The target is an Fe/B12 periplasmic-binding domain-containing protein from Chryseobacterium.

Target sequence: MALKAKEKPMVLANEMYGDVWYLPGGKTSTANFISDANADYILKNNTEEKAVTMSFEEVFAKSGTVQYWINVGNHTSRKEMLSMNPFYRKLNVFNKGKIYVITGKERGQANDFFESGVVRSDLVLKDYIKIFHPELLPGYQLTYMKELK

Starting minibinder sequence: SEREREYARLERELEAVDRRHAEVYRRAIAILQAGPLEGEPRREIKALLQEAQELENRRADILRRMFELLQ

A model of the two together, with the target as the first chain:
Amino acid sequence: MALKAKEKPMVLANEMYGDVWYLPGGKTSTANFISDANADYILKNNTEEKAVTMSFEEVFAKSGTVQYWINVGNHTSRKEMLSMNPFYRKLNVFNKGKIYVITGKERGQANDFFESGVVRSDLVLKDYIKIFHPELLPGYQLTYMKELK
Amino acid sequence: SEREREYARLERELEAVDRRHAEVYRRAIAILQAGPLEGEPRREIKALLQEAQELENRRADILRRMFELLQ
């Protein structure tokens, strides 16, 4: 019998805007949704209730075991995403992991779309549960997010 | 032998873990189908997913220990 999940999914969020990566702090709605879906956000222990800023190098240093990259801008393909920022090819998650874009989020936006209050938070959580634990929602189609191929 | 008794103990523990994991999954699926993930359902799903992860980790440990007894 194959194991269904052996480790918590490791999760990176958002993307570079210019030379800076704006990430959800550990006390934000996004961090809480990731935790509620039993996934391991790279900044889960951060104490900020707002976005934090990190350089690419700082994110890279924390990214070695990341399996899922979520809350990315609405890119059309991994190729297009790479053309916007060539450094992304250095991330293991870009090459071997899964990337999910927010279909309503403009590419290059620094804002956390889900913290705006304009979306259904219960469906955001359901999207995350589908992404990290798809066997629990076999008939559910993602509401806000889409896997980037 | 003592080794055989420990292996049998681990087999019983594995069965109990798998049985509980199936119960946790059935309950989580029911909650996810029942309605919005707000309030108590949101808290309950978080707890169930945490327990599923703990059971999966425990399962892996049991299997490793059973393999070691076969050496």
């Amino acid at each position: 019998m194959a194991l269904k999940a052996k480790e918590k999914p490791m999760v990176l969020a958002n993307e570079m805007y210019g030379d800076v990566w704006y990430l959800p702090g550990g006390k934000t709605s996004t961090a809480n949704f990731i935790s509620d879906a039993n996934a391991d956000y790279i900044l889960k222990n951060n104490t900020e209730e707002k976005a934090v800023t990190m350089s690419f190098e700082e994110v890279f240093a924390k990214s070695g075991t990341v399996q899922y990259w979520i809350n990315v801008g609405n890119h059309t393909s991994r190729k297009e995403m790479l053309s916007m920022n060539p450094f992304y090819r250095k991330l293991n998650v870009f090459n071997k992991g899964k990337i999910y874009v927010i279909t309503g989020k403009e590419r290059g936006q620094a804002n956390d779309f889900f913290e705006s209050g304009v979306v259904r938070s219960d469906l955001v959580l359901k999207d995350y549960i589908k992404i990290f634990h798809p066997e629990l929602l076999p008939g559910y189609q993602l509401t806000y997010m889409k896997e980037l191929k | 032998s003592e080794r055989e008794r420990e292996y049998a103990r681990l087999e019983r523990e594995l069965e109990a873990v798998d049985r509980r994991h199936a119960e946790v999954y059935r309950r989580a699926i029911a909650i996810l189908q029942a309605g919005p993930l707000e309030g108590e359902p949101r808290r309950e799903i978080k707890a169930l997913l945490q327990e599923a992860q703990e059971l999966e980790n425990r399962r892996a440990d049991i299997l490793r220990r059973m393999f070691e007894l076969l050496q």

All structures and outcomes described here were computed, and are plausible predictions that no measurement has verified.

## Variant 1

The binder received E38R, L49I and Q53E. E38 had lain near the like-charged target D122. L49 had packed against target A37, N38 and I129, with a backbone hydrogen bond to N38, and Q53 had touched target K8 and hydrogen-bonded to the K6 backbone.

It would seem that these changes left predicted affinity far lower, and the starting sequence remained the working design. No reliable pose emerged. Branching near the backbone may have spoiled the fit at position 49, but the three effects could not be separated.

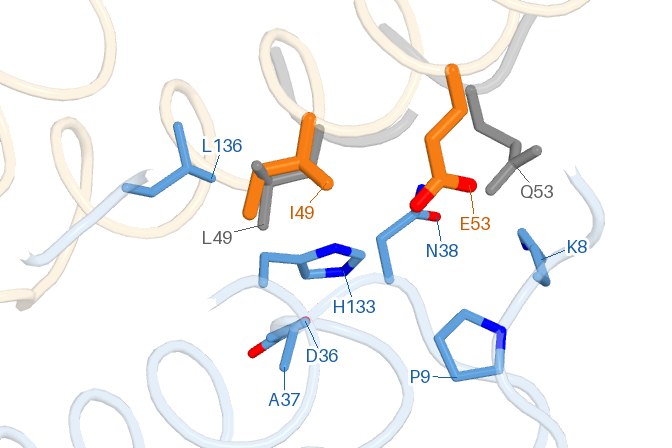
L49I and Q53E near target K8, A37 and N38, with old side chains in gray, new ones in orange and target residues in blue. Throughout, dashed lines are the polar contacts of just the one model drawn; a bond that most other predictions lack is treated as absent in the text.

## Variant 2

K46E and E56L were combined. Binder K46 had formed a salt bridge with target D36, whereas E56 had only grazed target A5.

In this mutant, predicted binding was greatly diminished, and the changes were dropped. The binder could not be placed with confidence. Charge reversal was a plausible cause, since a glutamate at position 46 would repel the aspartate that lysine had attracted.

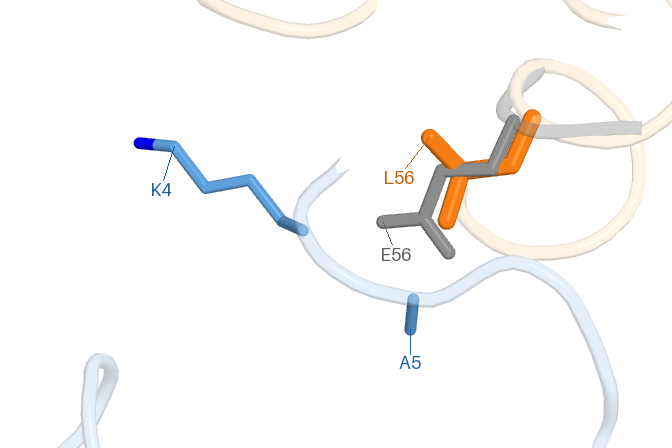
E56L near target K4 and A5, with the variant overlaid on the earlier design's pose.

## Variant 3

The changes were L37V and A52K. Binder L37, in the loop between the helices, had rested on target L125 and K126. A52, on the second helix, had no persistent contact.

Introduced into the working design, the pair produced a predicted gain in binding and was carried forward. V37 kept both contacts, and K52 formed a salt bridge with target E135. Binder Y25 shifted its hydrogen bond to the E135 backbone, and L49 gained contact with target H133. The added charge pair was the likeliest benefit, although it was not tested alone.

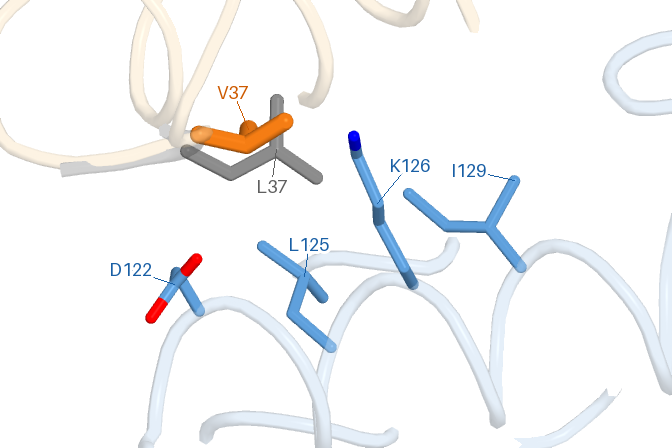
L37V beside target D122, L125, K126 and I129.

## Variant 4

E56A, N57E and A60V altered the second helix. Binder E56 had no lasting contact, N57 had brushed target A5 and K6, and A60 had brushed A5.

There was reason to expect weaker binding, and the working design was retained. A56 lightly touched target A5 and K6, E57 made no regular contact, and V60 packed on A5. These small differences did not explain the decline.

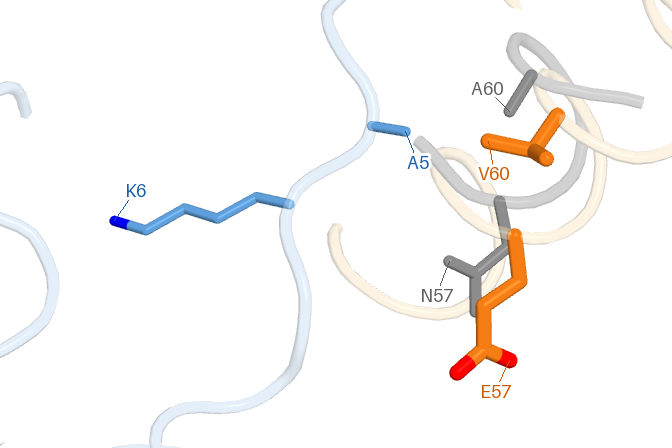
A60V and N57E near target A5 and K6.

## Variant 5

This variant carried Q50A, Q53Y and E56L. Binder Q50 had skimmed target N38, Q53 had engaged the target's K6 backbone and K8, and E56 had no stable partner.

The modelled affinity appeared lower, so none was adopted. A50 still skimmed target N38. Y53 kept the hydrogen bond and packed along target K6, E7 and K8, while L56 met K6. Contact increased, but hydrophobic bulk may have been a poor match for this charged loop.

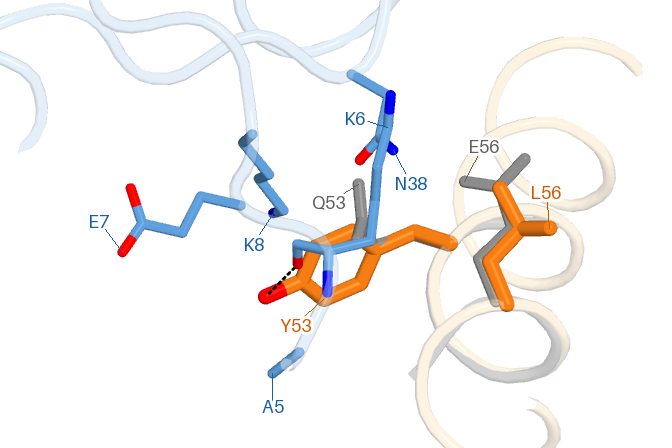
Q53Y and E56L alongside target K6, E7 and K8.

## Variant 6

A28Y, I29S and L49Y were introduced together. Binder A28 and I29, on the first helix, had both packed against target L136. L49 had contacted target A37, N38, I129 and H133.

Computed binding of the mutant was sharply diminished, and it was set aside. No dependable pose was found. Two large rings may have crowded the interface, while serine would have offered less nonpolar cover for target L136.

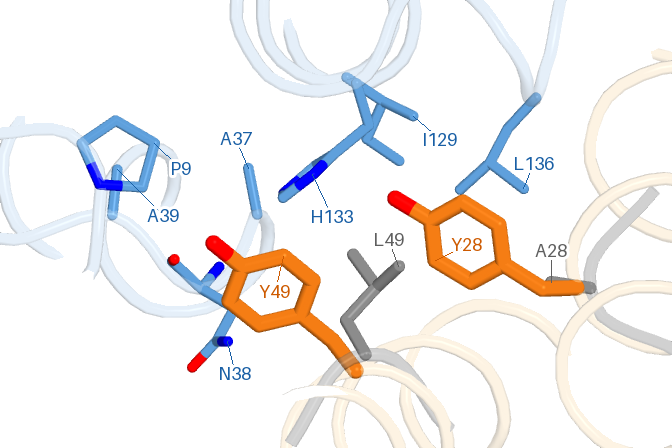
L49Y and A28Y near target N38, I129, H133 and L136, with the variant overlaid on the earlier design's pose.

## Variant 7

The changes were I45V, Q53R and L63M. Binder I45 had packed on target I129, Q53 had held the target's K6 backbone and touched K8, and L63 had just reached target L3.

Placed in the working design, they produced a predicted loss in binding and were not kept. V45 scarcely reached target I129. R53 hydrogen-bonded to the target's E7 backbone instead and touched K8 and N38, while M63 packed on target L3. Binder G35 gained a backbone hydrogen bond to target K126, but L49 lost target H133. Looser central packing may have outweighed the peripheral additions.

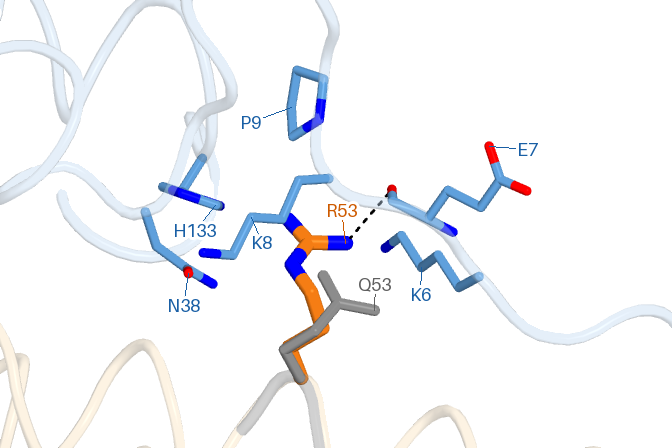
Q53R among target K6, E7, K8 and N38.

## Variant 8

Y25V was paired with R42K. Binder Y25 had packed on target E135 and L136 and hydrogen-bonded to the E135 backbone. R42 had touched target F33 and L125 and formed a salt bridge with D36.

There was reason to expect stronger binding, and both changes entered the working design. V25 touched only target L136, while K42 kept the salt bridge and packed on D36 and L125. Binder K52 now also packed on target E135, and G35 made a backbone hydrogen bond to target K126, although I45 lost target I129. Removing the ring may have let K52 settle against E135, but neither change was isolated.

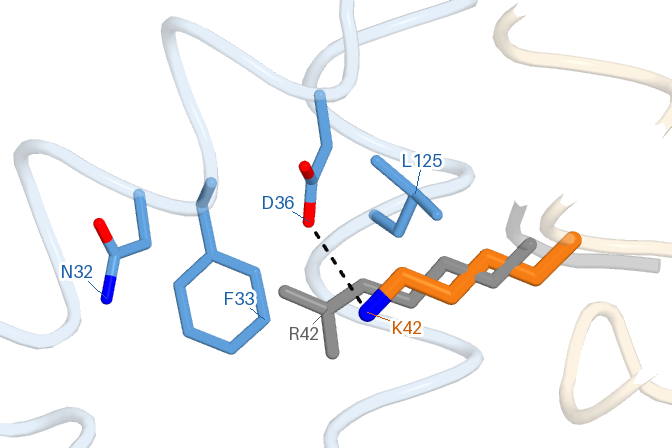
R42K near target F33, D36 and L125.

## Variant 9

E4A and A60V were combined. Binder E4 had made no sustained contact, and A60 had rested on target A5.

The pair seemed to leave predicted affinity about where it was, and the working design stood. A4 remained out of contact and V60 still met target A5, suggesting that the extra methyl groups added little.

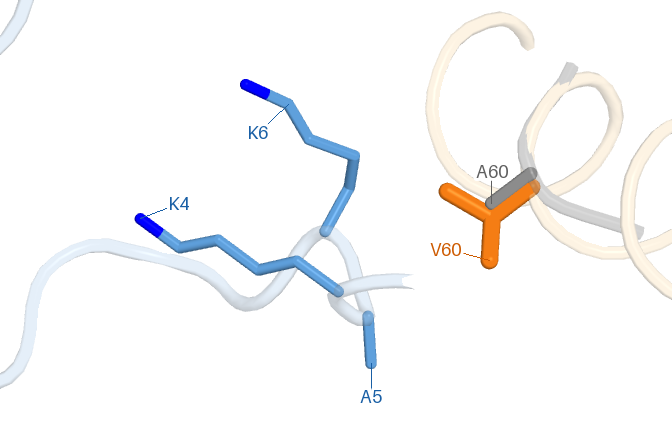
A60V beside target K4, A5 and K6.

## Variant 10

This variant comprised L32I, L49A and N57R. Binder L32 had packed on target I129, L136 and L137, with a backbone hydrogen bond to K126. L49 had spanned target A37, N38, I129 and H133, and N57 had grazed target A5 and K6.

The mutant's predicted binding was severely diminished, and it was discarded. The binder took a different pose, with I32 on target F33 and V119, A49 just reaching target V118, and R57 without a regular partner. Reshaping one central leucine and truncating the other probably removed the packing that fixed the original orientation.

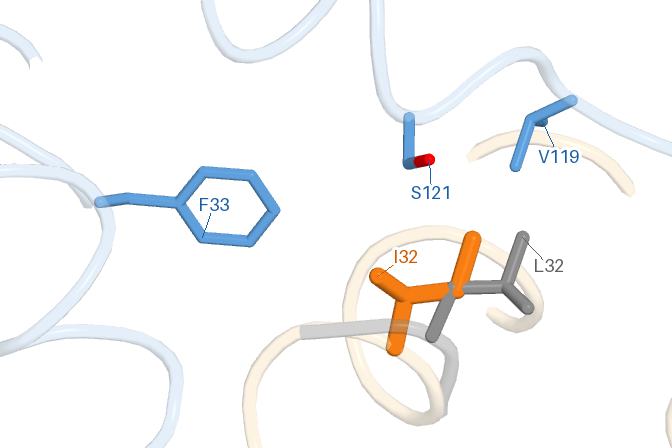
L32I near target F33, V119 and S121, with the old binder overlaid on the new pose.

## Variant 11

E56A and A60V were tested as a pair. In the current working design, binder E56 formed a salt bridge with target K6 but also lay near the like-charged target E135. A60 touched target A5.

On introduction, they produced essentially no net change in computed binding and were left out. A56 made no consistent contact, and V60 reached target K4 and A5. Binder K52 moved away from target K6 and lost packing on E135 and L136. Losing attractions and repulsions together may have balanced out.

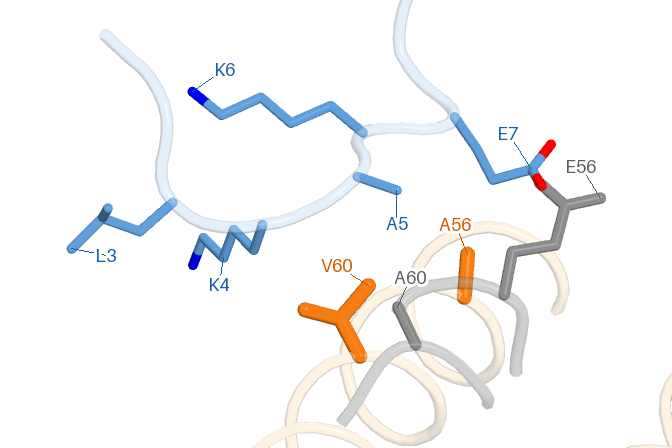
A60V and E56A near target K4, A5 and K6.

## Variant 12

The changes were E54R and F67A, both at binder positions without persistent target contact.

There was reason to expect that they weakened binding, and neither was retained. Both new residues were also out of contact, and binder E38 gained packing on target D122. The contacts offered no clear explanation.

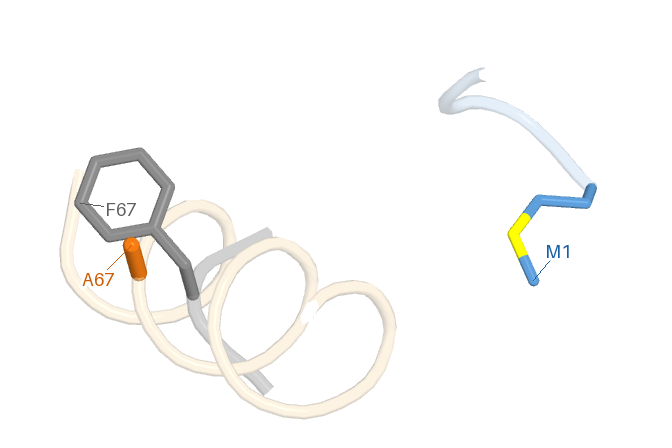
F67A near target M1.

## Variant 13

I29T, L32F and E56D were made together. Binder I29 had touched target L136, L32 had sat against target I129, L136 and L137, and E56 had paired with target K6.

It would seem that predicted affinity fell far lower, so the working design was kept. T29 hydrogen-bonded to the target's L136 backbone. F32 packed on target K126, I129 and L137, but lost L136 and the backbone hydrogen bond to K126. D56 touched target K6 without a salt bridge. Binder G35 and V37 lost target K126 and Q53 lost target K8, despite added packing by E38 and L49. The larger ring may have displaced the neighboring loop.

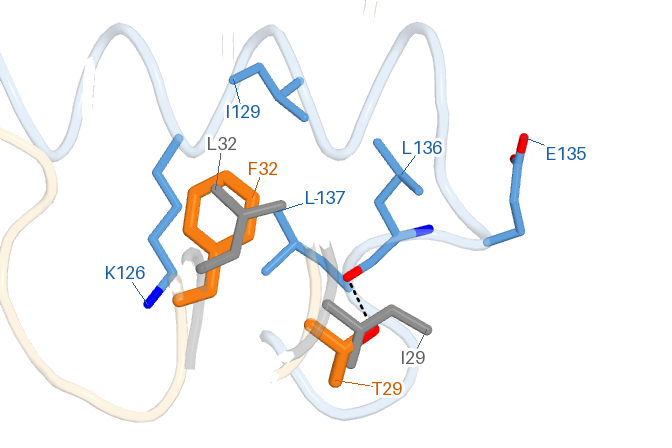
L32F and I29T near target K126, I129, L136 and L137.

## Variant 14

E4A, R26A and I31V all lay on the binder's first helix, where none of the three original residues had a lasting target contact.

Predicted binding of this mutant was enhanced, and it became the working design. The new residues made no steady contacts either, and binder G35 lost its hydrogen bond to target K126. The interface did not account for the gain, which might have reflected an effect on the binder's own fold.

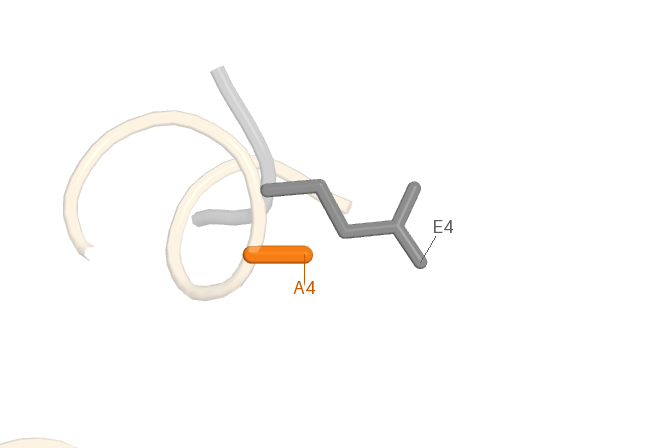
E4A, with no target residue close enough to be drawn.

## Variant 15

L32V was combined with F67I. Binder L32 had packed on target I129, L136 and L137, and F67 had by now come to rest on target L3.

In the working design, these changes produced a large predicted loss in binding and were rejected. V32 kept the backbone hydrogen bond to target K126 but packed only on L137, and I67 lost target L3. Binder L49 also lost target I129, and K52 lost target L136. Valine was probably too short to fill the hydrophobic site, although F67I may have contributed.

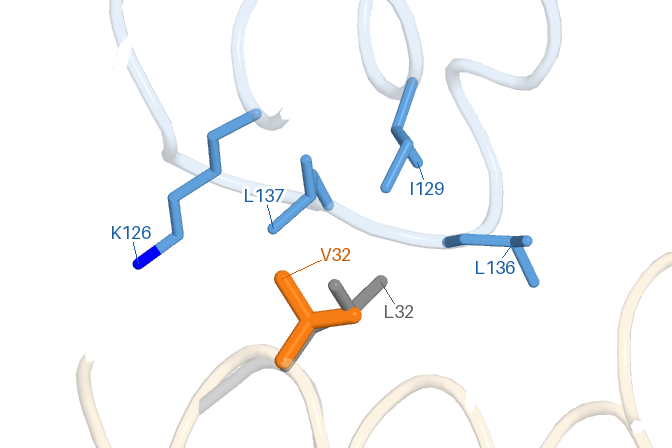
L32V among target K126, I129, L136 and L137.

## Variant 16

E56A and A60V were applied to the updated working design, in which binder E56 still paired with target K6 near E135, and A60 touched target A5.

There was reason to expect binding that was neither stronger nor weaker, and the pair was not adopted. A56 touched target K6 without the salt bridge, and V60 packed on target L3 and A5. Binder F67 lost target L3, and K52 lost target L136. Contacts at this edge appeared to be largely interchangeable.

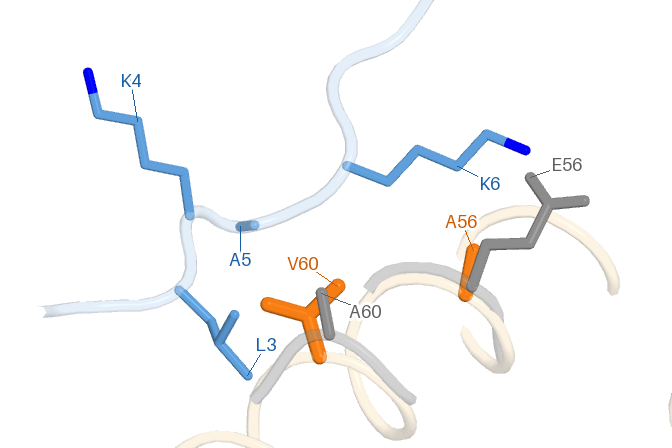
A60V and E56A beside target L3, A5 and K6.

## Variant 17

The changes were V25K, K52F and A60V. Binder V25 had packed on target L136. K52 had touched target E135 and L136 and formed a salt bridge with E135, while lying near the like-charged target K6. A60 had rested on target A5.

The modelled affinity appeared much lower, and the working design was unchanged. K25 and F52 both packed on target E135 and L136, but neither formed a salt bridge. V60 touched target L3, K4 and A5, and binder G35 regained its hydrogen bond to target K126. Since A60V had been tolerated in several variants, the lost charge pair or the lysine placed against L136 was the more likely cause.

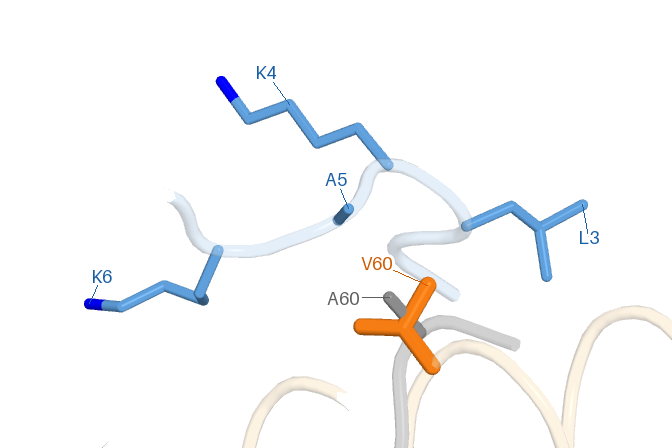
A60V near target L3, K4 and A5.

## Final design and target preferences

The best design was variant 14, which carried E4A, Y25V, R26A, I31V, L37V, R42K and A52K. It had a confidently modelled interface and was predicted to bind far better than the starting design.

Final sequence: SERAREYARLERELEAVDRRHAEVVARAIAVLQAGPVEGEPKREIKALLQEKQELENRRADILRRMFELLQ

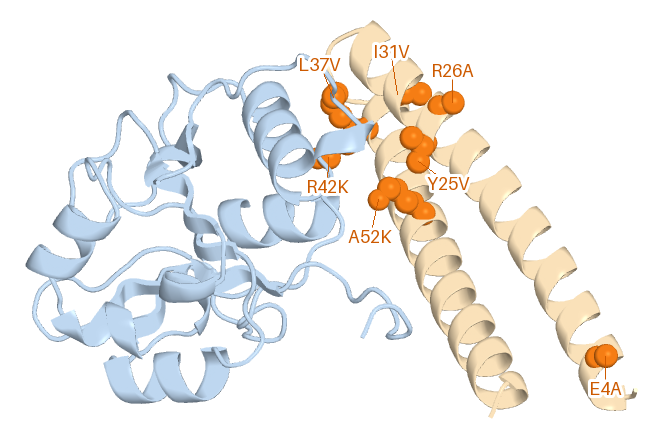
The final complex, with the target in pale blue, the binder in pale orange and side chains that differ from the start as orange spheres.

The predictions favored a compact aliphatic center. Binder L32 covered target I129, L136 and L137, and L49 covered target A37, N38, I129 and H133, each also making a backbone hydrogen bond. Every variant that replaced either leucine fared far worse, though always alongside other changes. Binder V25, A28 and I29 completed the nonpolar cover of target L136, and V37 rested on target K126.

Around this center, the predictions favored positive charges facing the target's acidic residues, with binder K42 and K46 at D36 and K52 at E135. Glutamine at binder position 53 suited the target's K6 backbone and K8, and no variant replacing it improved. Binder positions 56 and 60 were more permissive, accepting alanine and valine together with little predicted effect.

The results argued against resizing or branching the two leucines, removing the positive charge at 46 or 52, and adding bulk to the target-facing side merely to increase contact.